Q: The target is a DUF1330 domain-containing protein from Rhodobacterales: MTATVIALVTLREDQQLALSEYLRVTEPLLKKAGGRVVKRFEINEVIVGHRPARSVVIVEYPDRAAVDSVFESPEYKGIIPVRDIAFADYHVSIVET

The starting antibody Fv, numbered sequentially along each chain, is: VH: EVQLVQSGAEVKKPGESLKISCKGSGYNFARSDVGWVRQMPGKGLEWMGMINVGSSETRYSPSFQGQVTISADKSITTAYLQWSSLKASDTAMYYCARTRILSSGRYMDPWGQGTLVTVSS VL: DIVMTQTPLSSPVTLGQPASISCRSSQSLLNWLGIEELSWLQQRPGQPPRLLIYKASSRASGVPDRFSGSGAGTDFTLKISRVEAEDVGVYYCMQAYQFPYTFGGGTKVEIK

The predicted pose of the binder on its target:
């Protein structure tokens, strides 16, 4: 039962080392869990409300347990301070499919 | 205008020390990343490493770890590449470049004009 | 380290004709944020490198639209639709997927 994750993200343009460390730590977690980036959108224009983030990233996982194996892992929890340096906005949600 | 201006050409002997500079202007240097790239005569480009100016944190390519020191002085908006003991094999053109993230892509722009270092007996 | 392989090593072209340069990486350059971390640089004779393309296909500011980048994963292409005299130089691909950043060996574009 495929689990779909939507990430709303805004990167800080001057935090390349933090971003690189975040990606280095999280990429193996994503690969082990079977996660796959499906689509990416840039949010160009806000019609109503405030900009939620600059980008939307859609990731598919084989099931909910695979999602949890990433975000509940000690490795992910340990990198949160670096994530908070690298990203101005970082919001991840599961959607039903 | 965003610019990186490097120090002038150097002619050195093996065993001498050297510190070359890269001065940034037209942007917030203190919140930027500066990378260094070597180009040996007639050869391609080699990434040497970088510094996050704000934190002073550095990252080196394994090929250059322990061979050079990358540093910066944010008060005069200048990054440095330094050798404690030059070798003839250090003869090359050295470029600095601002490293940045745009639309989540990582790239190097702009580049300095280069500093030619010649090491010969 | 990620190995970047460029072909051809030299590309002599007639003025006004297209040129195509290939870059292959030893692993996928697609990060899990959905970005292809591949850049193309131009180095004209006697000049520093200049950014042409980032994110595989986005032209940098001031780059003419005759330059286009395409590709994904491990295979990338830079195309010049109509080569001009000012396009002579060496072209490099560069990956920024992980440290150390690495470059292709370069492709020399020249007028025949």
């Amino acid at each position: 039962m495929t689990a779909t994750v939507i990430a709303l993200v805004t990167l800080r343009e001057d935090q390349q080392l933090a971003l690189s460390e975040y990606l280095r730590v999280t990429e193996p977690l994503l690969k082990k869990a079977g996660g796959r980036v499906v689509k990416r959108f840039e949010i160009n224009e806000v019609i109503v409300g405030h900009r939620p983030a600059r980008s939307v990233v859609i990731v598919e996982y084989p099931d909910r347990a695979a999602v949890d194996s990433v975000f509940e892992s000690p490795e992910y929890k340990g990198i949160i301070p670096v994530r908070d340096i690298a990203f101005a906005d970082y919001h991840v949600s599961i959607v039903e499919t | 205008e965003v610019q990186l201006v490097q120090s002038g050409a150097e002619v050195k002997k093996p065993g001498e020390s050297l510190k070359i500079s890269c001065k940034g202007s037209g942007y917030n240097f203190a919140r930027s990343d500066v990378g260094w790239v070597r180009q040996m005569p007639g050869k391609g480009l080699e990434w040497m490493g970088m510094i996050n100016v704000g934190s002073s944190e550095t990252r080196y390519s394994p090929s250059f770890q322990g061979q050079v020191t990358i540093s910066a002085d944010k008060s005069i908006t200048t990054a440095y590449l330094q050798w404690s003991s030059l070798k003839a094999s250090d003869t090359a053109m050295y470029y600095c470049a601002r490293t940045r993230i745009l639309s989540s892509g990582r790239y190097m722009d702009p580049w300095g004009q280069g500093t030619l270092v010649t090491v010969s007996s | 380290d990620i190995v970047m392989t460029q072909t051809p090593l030299s590309s002599p072209v007639t003025l006004g004709q297209p040129a195509s340069i290939s870059c292959r990486s030893s692993q996928s350059l697609l990060n899990w944020l959905g970005i292809e971390e591949l850049s193309w640089l131009q180095q004209r004779p006697g000049q520093p490198p200049r950014l042409l393309i980032y994110k595989a296909s986005s032209r940098a500011s001031g780059v003419p639209d005759r330059f286009s980048g395409s590709g994904a994963g491990t295979d990338f292409t830079l195309k010049i639709s109509r080569v001009e005299a000012e396009d002579v130089g060496v072209y490099y691909c560069m990956q920024a997927y992980q440290f150390p950043y690495t470059f292709g060996g370069g492709t020399k574009v020249e007028i025949k």

A: All structures and binding effects discussed here are predicted by computation rather than measured.

Q: Heavy-chain Ser104, in CDR-H3, only grazes target Leu11 and Arg40. Should S104V go into the affinity-maturation round?

A: It is optional; predicted binding seems unaffected, so the starting design remains the reference, the best design so far. Valine packs against target Leu11, but heavy-chain Ile101 and Arg106 lose their packing on target Glu13 and Gln16, respectively. The gain and losses may cancel.

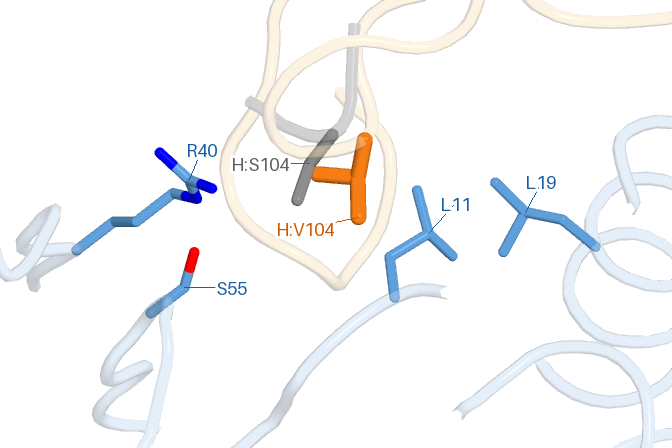
Heavy-chain S104V, with the old side chain gray, the new one orange, and target Leu11, Leu19, Arg40 and Ser55 blue. The close-ups each come from a single predicted structure, whose polar contacts are dashed; some don't hold up in repeat predictions, and the text doesn't count them.

Q: Light-chain Tyr97, in CDR-L3, rests against target Glu27 and hydrogen-bonds to it. Following Y97H, how does the mutant compare with the reference?

A: It is predicted to bind comparably, and tyrosine stays. Histidine gives up the packing but keeps the hydrogen bond, which may be the more useful contact.

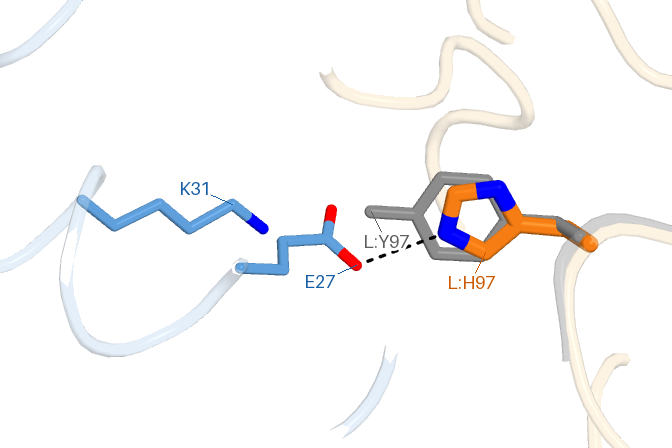
Light-chain Y97H beside target Glu27 and Lys31.

Q: Heavy-chain Arg106, in CDR-H3, lies against target Gln16 and hydrogen-bonds to target Ser20. What consequence does R106T have?

A: Predicted binding becomes much weaker, so the edit is dropped. There is no reliable pose to read contacts from. A short, branched side chain may fit this part of the loop poorly.

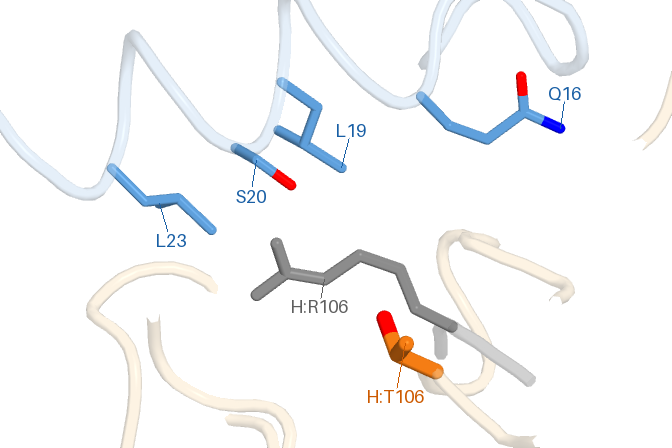
Heavy-chain R106T with target Gln16, Leu19, Ser20 and Leu23.

Q: Light-chain Phe99, in CDR-L3, sits against target Leu17 and Ser20. Should F99M be included?

A: It is optional; computed binding is about the same, and the reference stands. Methionine contacts target Gln16 and Leu17, while heavy-chain Met50 and Arg106 lose their packing on that glutamine. Another large hydrophobic side chain can apparently stand in for the ring.

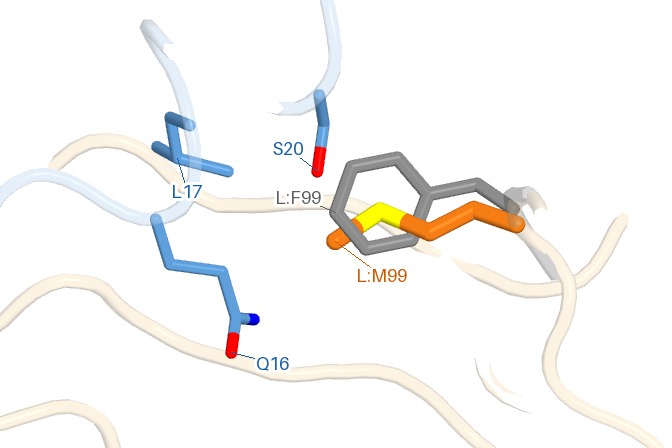
Light-chain F99M with target Gln16, Leu17 and Ser20.

Q: Light-chain F99G removes that same ring from target Leu17 and Ser20. How does this mutant compare?

A: It is predicted to bind far worse than the reference, so phenylalanine stays. The mutant cannot be placed with confidence, but glycine probably leaves the leucine uncovered and may loosen the loop.

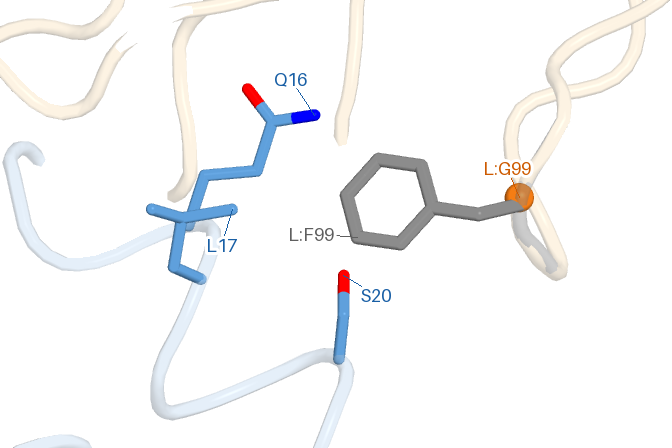
Light-chain F99G, overlaid on the reference pose, with target Gln16, Leu17 and Ser20.

Q: Heavy-chain Ser103, in CDR-H3, makes only glancing contact with target Arg40 and Glu42. What does S103R do to binding?

A: Predicted binding becomes stronger, and this mutant becomes the reference. Arginine merely brushes target Glu13, Glu42 and Asn44, and light-chain Trp32 loses its packing on target Thr26. These contacts do not explain the gain.

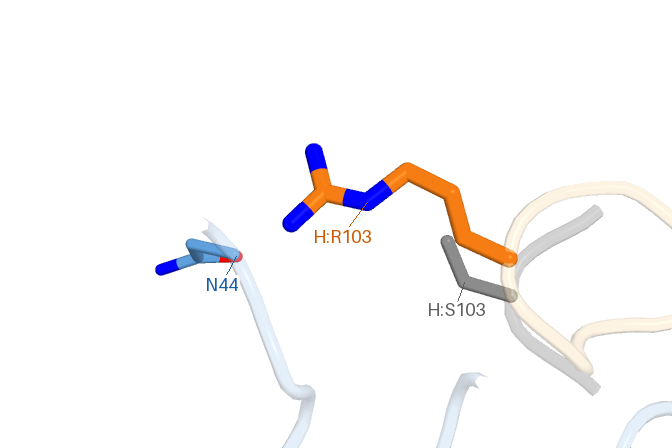
Heavy-chain S103R near target Asn44.

Q: In this reference, heavy-chain Ser104 hydrogen-bonds to target Arg40. Should S104D go into the maturation round?

A: Yes; it seems to boost predicted binding, and it is carried forward. Aspartate forms a salt bridge with target Arg40, packs against that residue and target Leu11, and hydrogen-bonds to target Ser55. Heavy-chain Arg103 also settles against target Glu42. A short acid probably suits this spot because it can engage both a positive charge and a hydroxyl, which valine cannot.

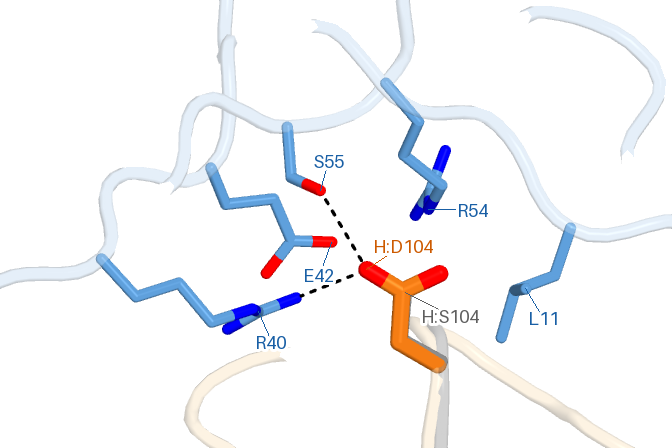
Heavy-chain S104D among target Leu11, Arg40, Glu42, Arg54 and Ser55.

Q: Heavy-chain Glu57, in CDR-H2, leans on target Leu17. Following E57Y, how does the antibody compare with the reference?

A: It is predicted to bind worse, so glutamate stays. Tyrosine still contacts the leucine, but heavy-chain Arg59 now lies close to target Arg24. Removing the acid may leave repulsion between those positive charges less well offset.

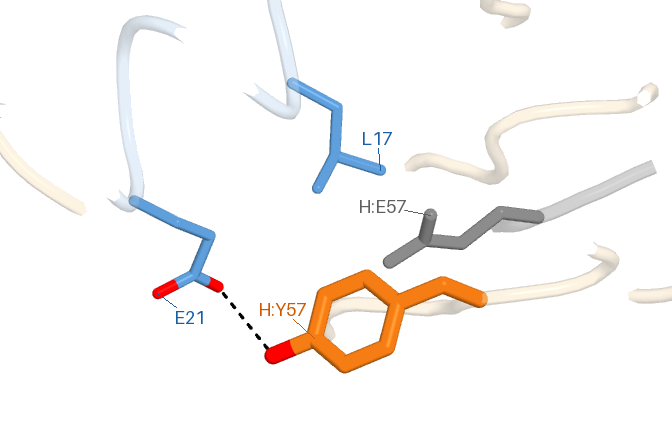
Heavy-chain E57Y with target Leu17 and Glu21.

Q: Heavy-chain Asp104 has its salt bridge to target Arg40, plus contacts with target Leu11 and Ser55. What is the consequence of D104Y?

A: Modelled binding becomes weaker, and aspartate is retained. On the target, tyrosine hydrogen-bonds to Ser55 and the backbone of Val9 and Leu11, and packs against Leu11, Glu42 and Ser55. However, the salt bridge disappears, as do the bonds from heavy-chain Arg100 and Ile101 to target Glu13 and the packing of heavy-chain Arg103 on target Glu42. The lost charge and disturbed neighbours probably outweigh the new contacts.

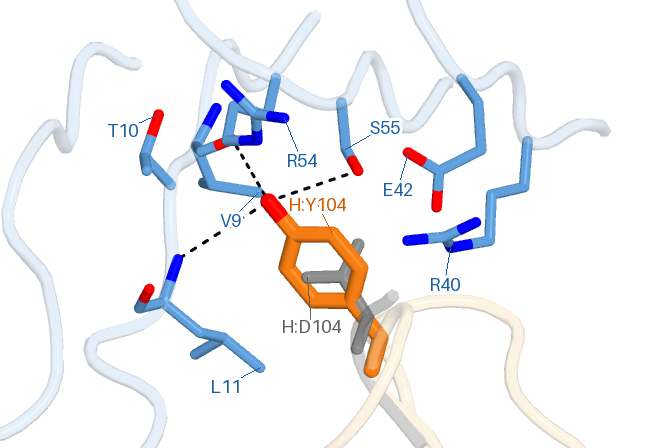
Heavy-chain D104Y among target Val9, Leu11, Arg40, Glu42 and Ser55.

Q: Light-chain Phe99 still covers target Leu17 and Ser20. Should F99Q be taken forward?

A: No; it seems to undermine predicted binding severely, and no dependable pose emerges. Glutamine is close to methionine in size but polar, which suggests that this position needs hydrophobic character as well as bulk.

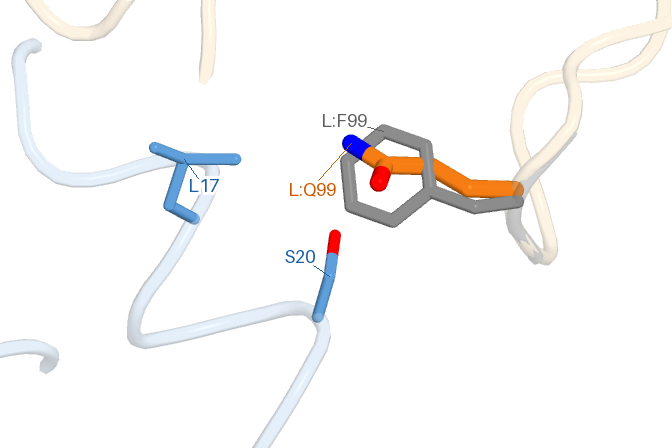
Light-chain F99Q, overlaid on the reference pose, with target Leu17 and Ser20.

Q: Heavy-chain Arg103 touches target Glu42 and sits near the positive charge of target Arg54. How does the R103E mutant compare?

A: It is expected to bind comparably, so the reference keeps arginine. Glutamate loses the packing and puts its negative charge near target Glu42. With both an acid and a base nearby, the edit may trade one repulsion for another. Positive charge alone is therefore unlikely to explain the advantage of arginine over serine.

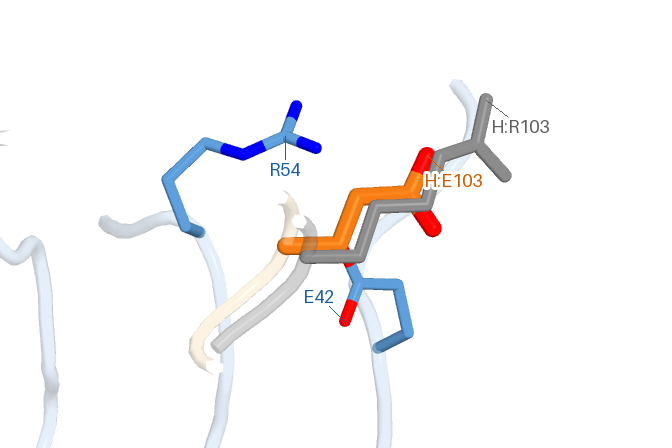
Heavy-chain R103E with target Glu42 and Arg54.

Q: Heavy-chain Asp33, in CDR-H1, scarcely reaches target Asp14 and Gln16. What effect does D33N have?

A: Computed binding becomes stronger, making this the new reference. Asparagine hydrogen-bonds to the backbone of target Asp14, and both packs against and hydrogen-bonds to target Gln16. Light-chain Tyr101 loses its bond to that glutamine, and heavy-chain Arg103 is no longer close to target Arg54. The amide likely helps by supplying a hydrogen-bond donor while removing a negative charge beside the target's aspartate.

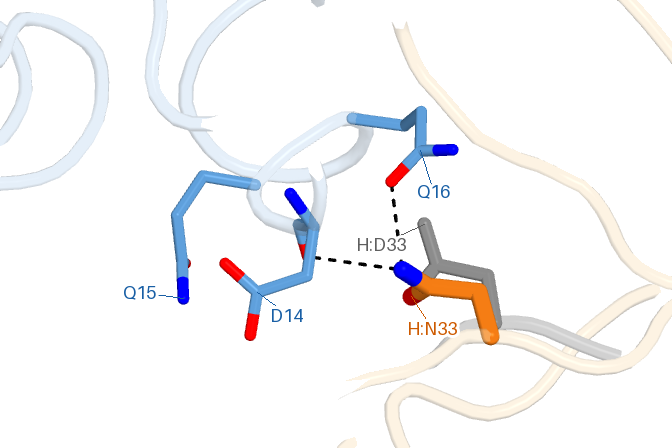
Heavy-chain D33N beside target Asp14, Gln15 and Gln16.

Q: Heavy-chain Arg31, also in CDR-H1, now only skims target Asp14. Should R31L go into the maturation round?

A: No; predicted binding falls sharply, and the mutant's pose is uncertain. So faint a contact does not account for the loss. The arginine does form a salt bridge with target Asp14 in the starting design, so attraction to this acidic loop may still matter.

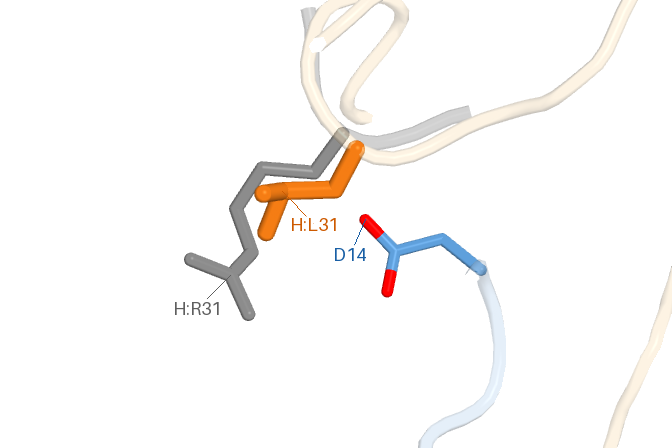
Heavy-chain R31L, overlaid on the reference pose, with target Asp14.

Q: Heavy-chain Asn52, in CDR-H2, hydrogen-bonds to the backbone of target Asp14. Following N52T, how does binding compare?

A: The mutant is predicted to bind far worse than the reference and is set aside. Threonine loses the bond and only grazes target Leu17. Heavy-chain Asn33 also loses its bond to that backbone, heavy-chain Arg103 loses the packing and salt bridge it now has with target Glu42, and heavy-chain Asp104 ends up near that acid. Light-chain Leu33 gains a backbone hydrogen bond to target Arg40, apparently too little to compensate. The asparagine probably helps position several loops on the target.

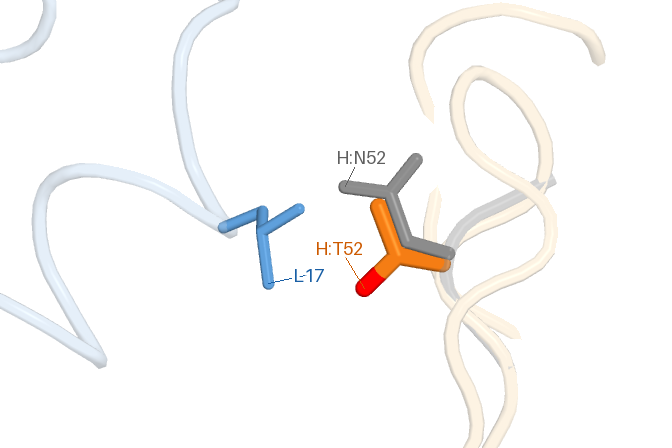
Heavy-chain N52T near target Leu17, with the reference antibody overlaid on the mutant's pose.

Q: Heavy-chain Arg106 now packs against target Gln16 and Leu19 and hydrogen-bonds to target Ser20. What consequence does R106M have?

A: Predicted binding becomes stronger, and the edit joins the reference. Methionine hardly touches target Gln16. Light-chain Tyr101 regains its hydrogen bond to that residue, while heavy-chain Asn33 loses its packing on it and heavy-chain Thr99 loses a backbone bond to it. These contacts leave the gain unexplained. Given the threonine result, a long, flexible side chain may matter more here than charge.

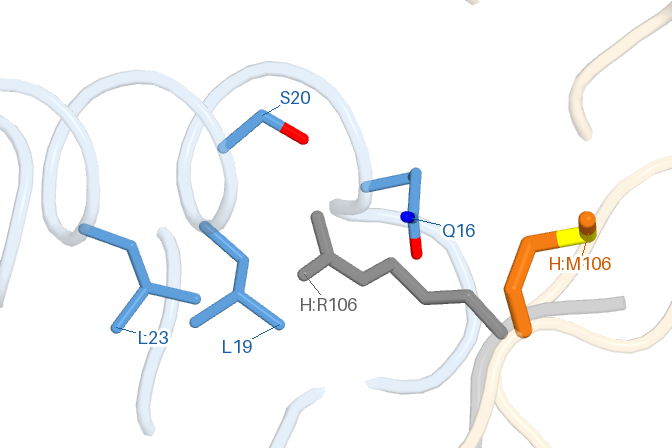
Heavy-chain R106M with target Gln16, Leu19, Ser20 and Leu23.

Q: Which design is best overall?

A: The one carrying heavy-chain D33N/S103R/S104D/R106M, with the light chain unchanged. It is predicted to bind far better than the start, and its interface is modelled with confidence. Its sequence is: VH: EVQLVQSGAEVKKPGESLKISCKGSGYNFARSNVGWVRQMPGKGLEWMGMINVGSSETRYSPSFQGQVTISADKSITTAYLQWSSLKASDTAMYYCARTRILRDGMYMDPWGQGTLVTVSS VL: DIVMTQTPLSSPVTLGQPASISCRSSQSLLNWLGIEELSWLQQRPGQPPRLLIYKASSRASGVPDRFSGSGAGTDFTLKISRVEAEDVGVYYCMQAYQFPYTFGGGTKVEIK

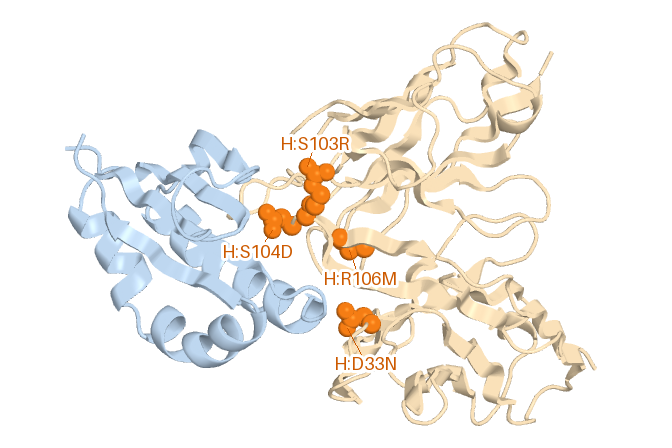
The whole final complex, with the target pale blue, the antibody pale orange and the side chains that differ from the start as orange spheres.

Q: What does this target want from a binder?

A: The predictions favor hydrogen bonds to the target's loop at Glu13 and Asp14, made by asparagines at heavy-chain positions 33 and 52 and the backbone of heavy-chain Ile101, with heavy-chain Arg31 kept nearby. They favor a short acid at heavy-chain position 104, facing target Arg40 and Ser55, and a long, flexible side chain at heavy-chain position 106, preferably methionine. Heavy-chain Arg103 pairs with target Glu42, though glutamate does about as well there.

Against target Leu17, they favor a large hydrophobic residue at light-chain position 99, and against target Glu27, tyrosine or histidine at light-chain position 97. Heavy-chain Met50 and light-chain Trp32 and Leu33 also cover hydrophobic target surface, although no mutant tests them.

The predictions argue against glycine or glutamine at light-chain position 99 and, in the heavy chain, against threonine at 52 or 106, leucine at 31, and tyrosine in place of the acids at 57 and 104.